The binder covers a patch of its target where a short run of β-strand lies between helices and an exposed loop, with hydrophobic side chains set among charged ones. The target is a bacterial ferrous iron transporter FeoA-like domain-containing protein, and the binder is a nanobody.

Target sequence: MKLTELKRGESAKIVKIGKIGELKKRLVDMGVTAGEIIKLERNAPLGDPQEFIVKSTNIAIRKQDAQNIEIEIDG

Starting nanobody: EVQLVESGGGVVQPGGSLRLSCAASGFTFSDSFMYWYRQAAGIERELIASISDLGTPEYVDSVKGRFTISRDNSENTMYLQMNSLRAEDTGLYYCASLDFPGGIALQGELYWGQGTLVTVSS

Co-folded model of the target and the binder:
Amino acid sequence: MKLTELKRGESAKIVKIGKIGELKKRLVDMGVTAGEIIKLERNAPLGDPQEFIVKSTNIAIRKQDAQNIEIEIDG
Amino acid sequence: EVQLVESGGGVVQPGGSLRLSCAASGFTFSDSFMYWYRQAAGIERELIASISDLGTPEYVDSVKGRFTISRDNSENTMYLQMNSLRAEDTGLYYCASLDFPGGIALQGELYWGQGTLVTVSS
């Protein structure tokens, strides 16, 4: 499933990071890769960007990029 | 130093139009999400429109179809075109920015302008 499909308060494991331009480098630099757990903390009031917690860090990601990150909800 | 300076506010009759501008400096404007907020007297500041670093706009329902947010990255300026203005649109309008380098925000503090007053009255 796609990261954009995660519901508020849910956590999932990152399965694959697709084509997301320079964001991929930023995520790799932070150690955010396949296998990491990501939680949707909140949507912005207008739904973009989406705010997540991963590796104990709050990050906000464009919905356009989040749709290219694949996740699985099994912990 | 980050600076956001709003302009274009004024007094206008119901049904009228205004165009607000937000001139930005002190950061990479093209690497930001930009926002318009408004504050009526005695009410909390409310988000009304946003525009992503890629130019994708979003609006709250109360302004959708009447307001248009836009940005000109070559001029470091964001705009709000306000049409079909109503008395309920009266308030202090703020621009705000979220630094978004490389497609990610790590610390989500907003920078704020000083506001420009819009008064819609007969």

Every structure and binding effect here is computed, and none is measured. Numbering runs sequentially along each chain, with no antibody scheme. Each step alters the running best, which at first is the starting nanobody.

Problem: What does F33->Y/L54->V/A105->V do, with one substitution in each of the binding loops CDR1, CDR2 and CDR3?

Solution: The variant is predicted to bind worse. Originally, binder F33 lies against target D48, P49 and R62, binder L54 against target R62, and binder A105 shares a backbone hydrogen bond with target A60. The variant cannot be placed reliably, and no single substitution can be blamed.

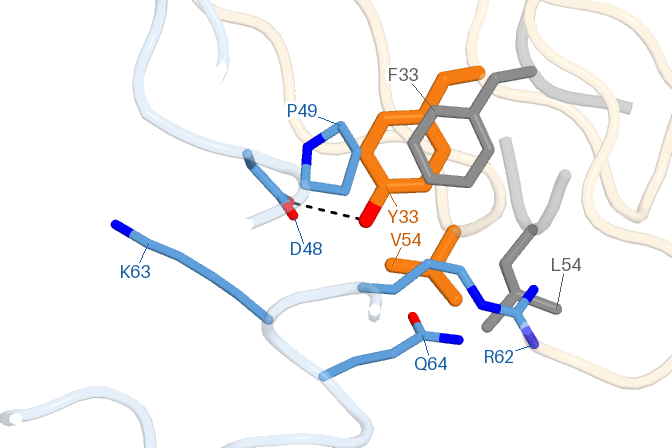
F33->Y and L54->V, with old side chains gray, new ones orange, and target D48, P49, R62, K63 and Q64 blue. These views use one predicted model apiece and draw its polar contacts as dashes; the text follows the consensus of the predictions, so the two can differ.

Problem: How does G102->Y in CDR3 fare?

Solution: The predicted effect is negative. The glycine only grazes target helix residues E22, L23 and R26, and the tyrosine variant has no dependable pose. The loop may need glycine's small size or its unusual backbone freedom.

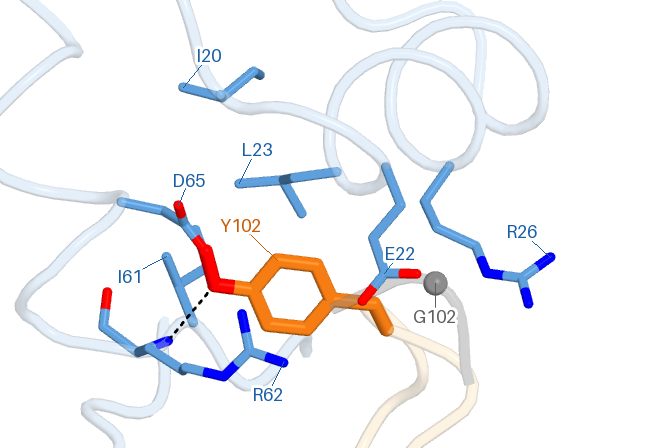
G102->Y beside target E22, L23, R26 and R62.

Problem: What follows from F100->L, which trades a CDR3 ring for a branched aliphatic side chain?

Solution: It is expected to hurt. The phenylalanine rests on target P49, A60, I61 and R62, whereas leucine's contacts are uncertain. Both are hydrophobic, so shape probably matters here.

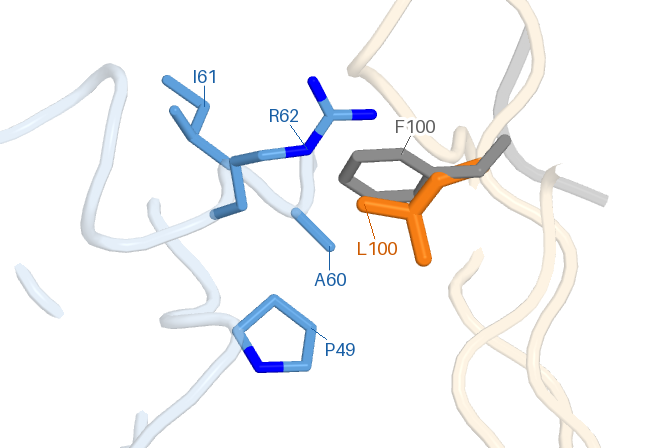
F100->L with target P49, A60, I61 and R62.

Problem: Does G102->H, which puts a polar ring in CDR3, help or hurt?

Solution: Histidine is predicted to be harmful. Glycine's light touch on the target helix gives way to an unresolved arrangement. As with tyrosine, the ring may crowd the loop or restrict its turn.

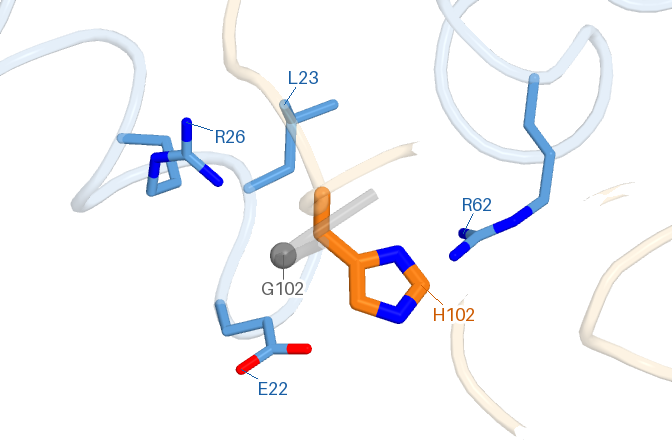
G102->H laid onto the earlier pose, near target E22, L23, R26 and R62.

Problem: What happens when S50->G removes a small side chain from CDR2?

Solution: Predicted binding is about the same, and the serine stays. Either residue only brushes target L46. Elsewhere, binder Y35 now meets target L46 and binder D53 hydrogen-bonds to target Q64, but these additions bring no clear benefit.

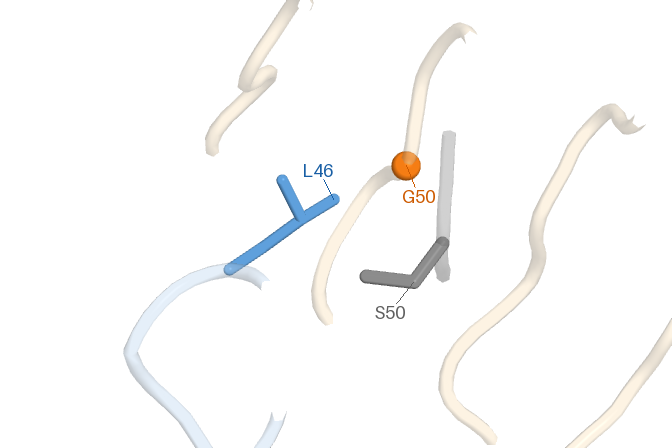
S50->G near target L46.

Problem: What comes of G103->M, which adds a long, flexible side chain to CDR3?

Solution: This is a predicted loss. The glycine sits close to target E22, L23, A60, I61, R62 and D65 without pressing on any of them, and the methionine variant has no trustworthy position on the target. A residue with neighbours on so many sides may have little room to grow.

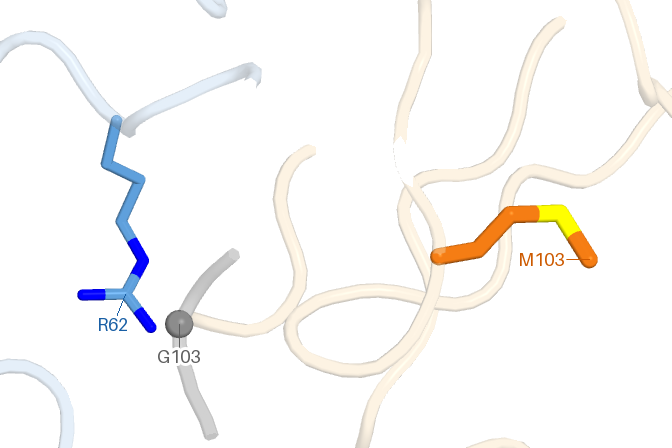
G103->M laid onto the earlier pose, beside target R62.

Problem: How does E58->L, from acidic to hydrophobic in CDR2, compare?

Solution: It is predicted to be harmless but no better, and is not kept. Glutamate and leucine both lean on target L46. The carbon stem of glutamate may already supply what this contact needs.

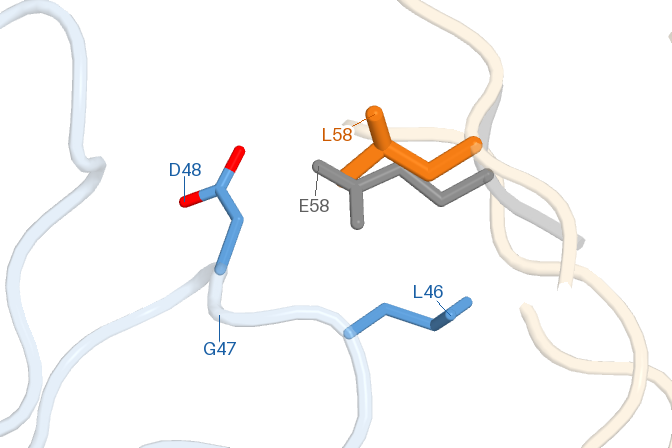
E58->L with target L46, G47 and D48.

Problem: What is the effect of L106->D, from hydrophobic to acidic in CDR3?

Solution: The aspartate variant is predicted to bind worse. Leucine nestles against target M30 and I59, while the placement of aspartate cannot be settled. Both target side chains are nonpolar, so a carboxylate here would probably give up water without finding a partner in return.

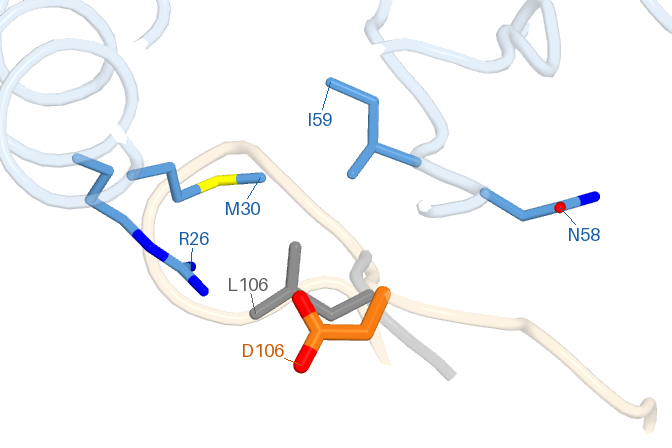
L106->D near target R26, M30, N58 and I59.

Problem: How does F33->E/E58->D/G102->R fare, with a charged residue placed in each binding loop?

Solution: The combination is expected to hurt, so the starting nanobody remains the running best. Binder F33 covers target D48, P49 and R62, binder E58 meets target L46, and binder G102 skims the target helix, but no contacts can be assigned to their replacements. Arginine at 102 is a plausible contributor, given tyrosine and histidine there, and so is a glutamate near the target's acidic D48. This step cannot separate the effects.

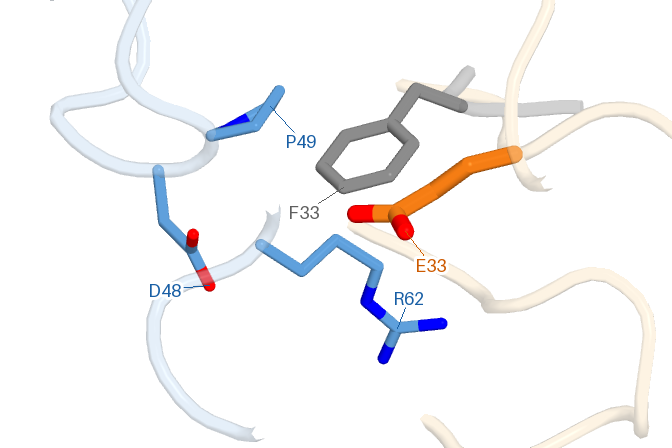
F33->E with target D48, P49 and R62.

Problem: What does F100->M do, exchanging the CDR3 ring for an unbranched, sulfur-containing chain?

Solution: It is predicted to bind better and becomes the running best. Methionine keeps phenylalanine's contacts with target P49 and I61 but gives up those with A60 and R62, and binder I104 no longer rests on target R26. The contacts alone therefore do not explain the gain. One possibility is that a flexible chain adapts to this hydrophobic spot more easily than either a rigid ring or the shorter, forked leucine.

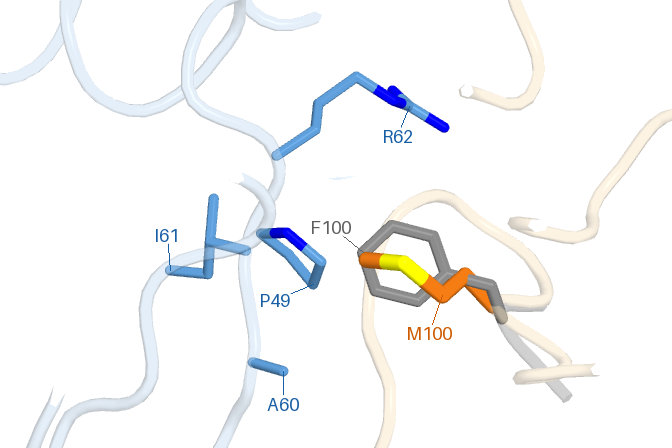
F100->M with target P49, A60, I61 and R62.

Problem: With M100 in place, what follows from G102->W in CDR3?

Solution: The result is a large predicted loss. Glycine lies lightly against target E22, L23 and R26, and with tryptophan no reliable complex emerges. Tryptophan is the bulkiest amino acid, which fits the idea that this part of the loop has little tolerance for a side chain.

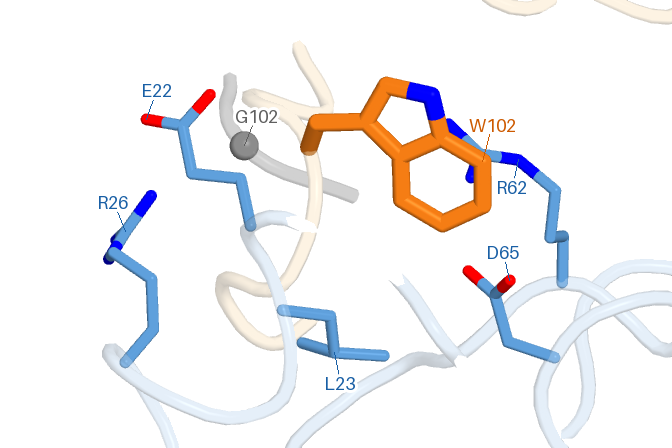
G102->W laid onto the earlier pose, near target E22, L23, R26, R62 and D65.

Problem: How does A105->L, which enlarges a nonpolar side chain in CDR3, compare?

Solution: It is predicted to bind far worse. The alanine's backbone hydrogen-bonds to the backbone of target strand residue A60, and the leucine variant's pose is uncertain. Such a bond needs the two main chains close together, and a larger side chain may hold them apart. The earlier variant containing A105->V agrees with this reading, although it carries other substitutions too.

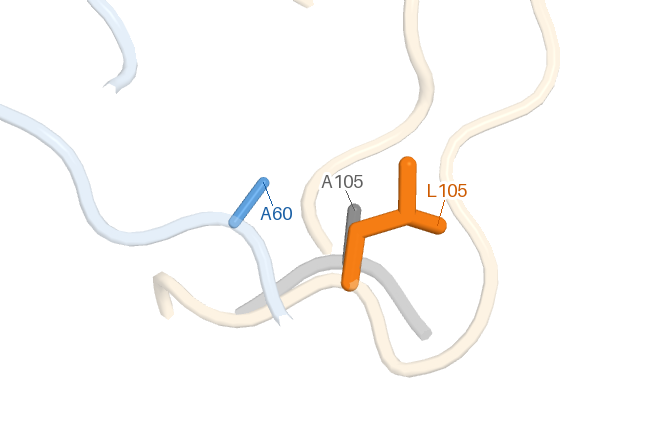
A105->L beside target A60.

Problem: What happens when Y59->R puts a positive charge in place of a CDR2 ring?

Solution: The predicted effect is neutral, and the tyrosine is retained. Both residues make only glancing contact with target L46. The position seems to lie at the rim of the interface, where this change of chemistry matters little.

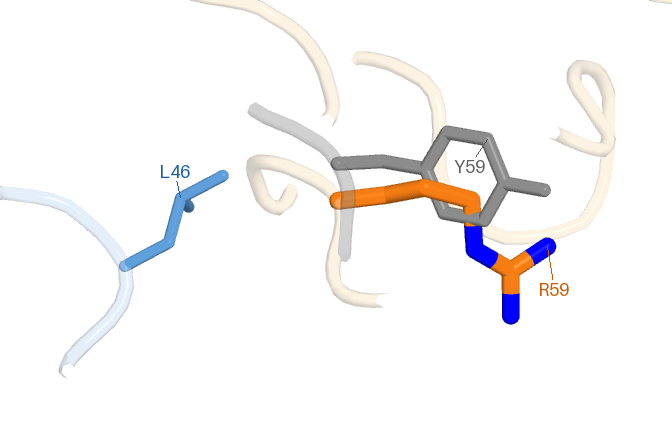
Y59->R near target L46.

Problem: Does P101->W in CDR3 help or hurt?

Solution: It is expected to hurt badly. The proline's backbone forms a hydrogen bond with target R26, whereas the tryptophan variant cannot be positioned with confidence. Any residue has a backbone carbonyl, so proline's role may be to hold that group in the proper orientation. The bulk of tryptophan could also be at fault.

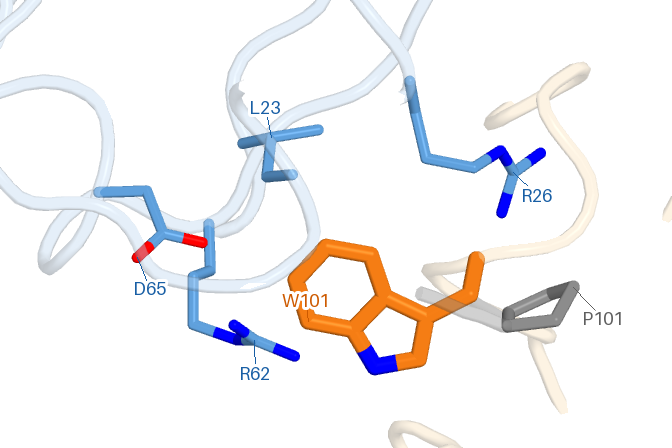
P101->W laid onto the earlier pose, near target L23, R26, R62 and D65.

Problem: What comes of G108->P, which swaps the most flexible residue for the most constrained one late in CDR3?

Solution: This is a predicted gain, and it joins M100 in the running best. Glycine has no lasting contact with the target, but proline sits against target strand residues E51, N58, I59 and A60. Next door, binder Q107 gains a backbone-to-backbone hydrogen bond with target N58, and binder I104 returns to target R26. Proline probably both supplies a surface to pack with and steadies the loop alongside the target strand.

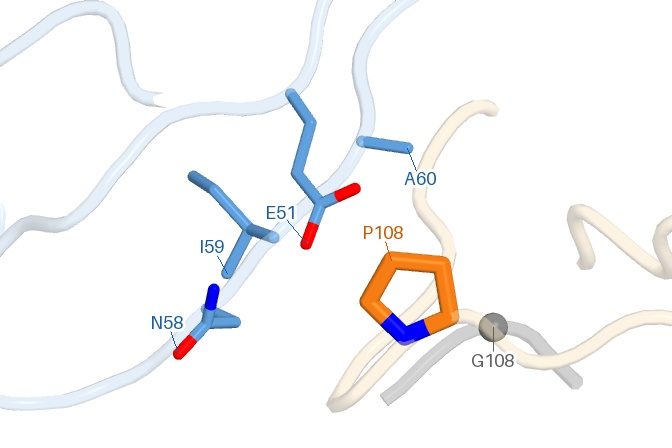
G108->P with target E51, N58, I59 and A60.

Problem: How does G102->N, with its compact polar side chain, fare in CDR3?

Solution: Asparagine is predicted to be harmful, and the glycine stays. In the running best, glycine just reaches target L23 and R26. Asparagine instead lies against target E22, and binder M100 picks up target A60 and R62. The added contacts do not account for the loss. Since a modest side chain fails along with the large ones, the loop may depend on a backbone shape that glycine adopts most easily.

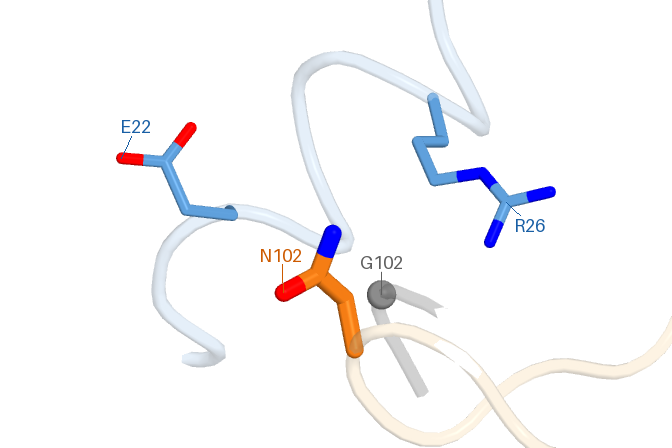
G102->N beside target E22 and R26.

Problem: What is the effect of D99->P, which replaces an acidic residue near the start of CDR3?

Solution: The predicted effect is positive, and the substitution is carried forward. Neither aspartate nor proline touches the target consistently, so direct contacts offer no explanation. Proline may help shape the loop that presents binder M100, or the removal of a negative charge may be favorable.

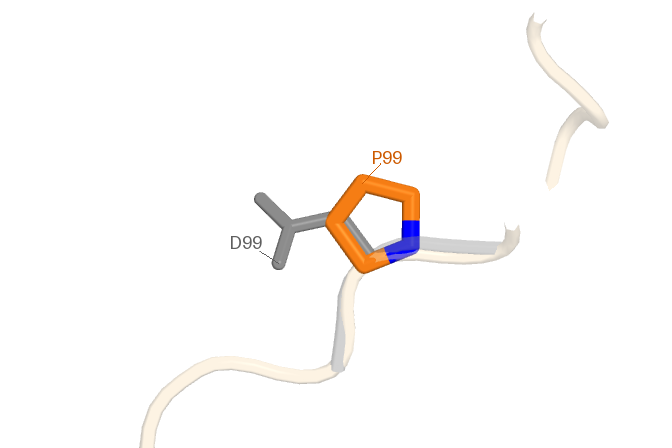
D99->P, with no target residue close enough to be drawn.

Problem: What does F33->Y/E58->K/L106->I do, adding a hydroxyl in CDR1, reversing a charge in CDR2 and moving a branch point in CDR3?

Solution: The variant is predicted to bind better and becomes the running best. Tyrosine keeps the ring's contacts with target D48, P49 and R62 and adds a hydrogen bond to D48. Lysine leans on target L46 just as glutamate does. Leucine at binder position 106 rests on target M30, whereas isoleucine only skirts target R26, T57, N58 and I59. The new hydrogen bond is an appealing explanation, but no substitution is tested alone, and F33->Y is also part of the first step's predicted loss.

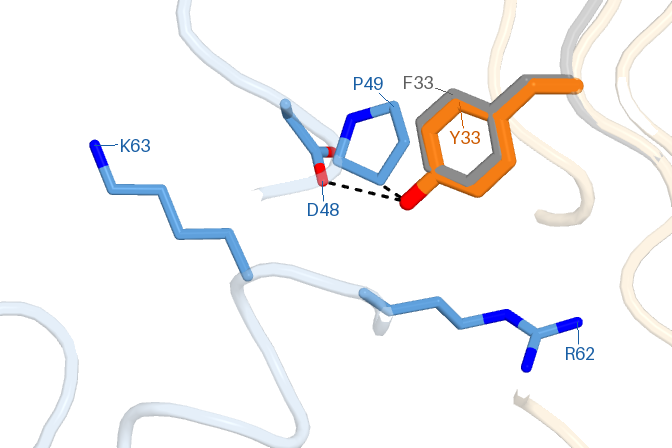
F33->Y with target D48, P49, R62 and K63.

The best design overall carries F33->Y/E58->K/D99->P/F100->M/L106->I/G108->P. It is predicted to bind far better than the starting nanobody, and its interface is modelled with confidence.

Final nanobody: EVQLVESGGGVVQPGGSLRLSCAASGFTFSDSYMYWYRQAAGIERELIASISDLGTPKYVDSVKGRFTISRDNSENTMYLQMNSLRAEDTGLYYCASLPMPGGIAIQPELYWGQGTLVTVSS

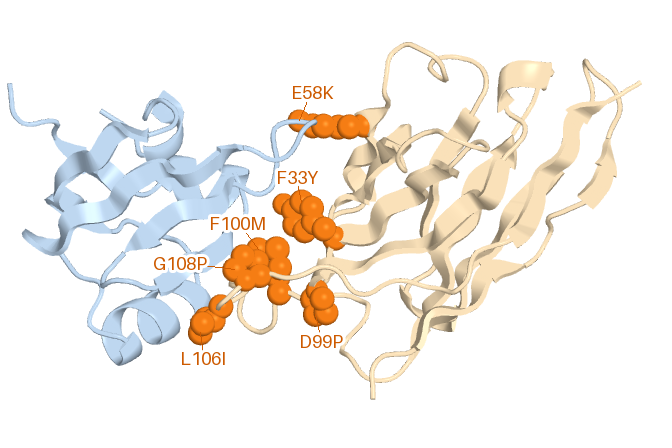
The whole final complex, with the target pale blue, the binder pale orange, and side chains that differ from the start as orange spheres.

Against this target, the predictions favor a binder whose CDR3 runs along the target strand, with backbone hydrogen bonds from binder A105 to target A60 and from binder Q107 to target N58. Nonpolar side chains surround those bonds: a flexible M100 on target P49 and I61, I104 on target L23, R26, I59 and I61, and P108 on target E51, N58, I59 and A60. Proline is also favored at binder position 101, whose backbone bonds to target R26, and at 99, where its effect appears indirect.

Outside CDR3, the favored design sets an aromatic ring at binder position 33 against target D48, P49 and R62, with tyrosine also hydrogen-bonding to D48, and the acidic binder D53 forms a salt bridge with target R62. Binder framework residue L47 covers target P45 and L46. Binder position 58 reaches target L46 with glutamate, leucine or lysine, and the substitutions tried at binder positions 50 and 59 make little predicted difference.

The predictions argue against replacing the binder's glycines at 102 and 103, adding bulk at 101 or 105, using leucine at 100, or putting an acidic residue at 106, where a nonpolar side chain is preferred.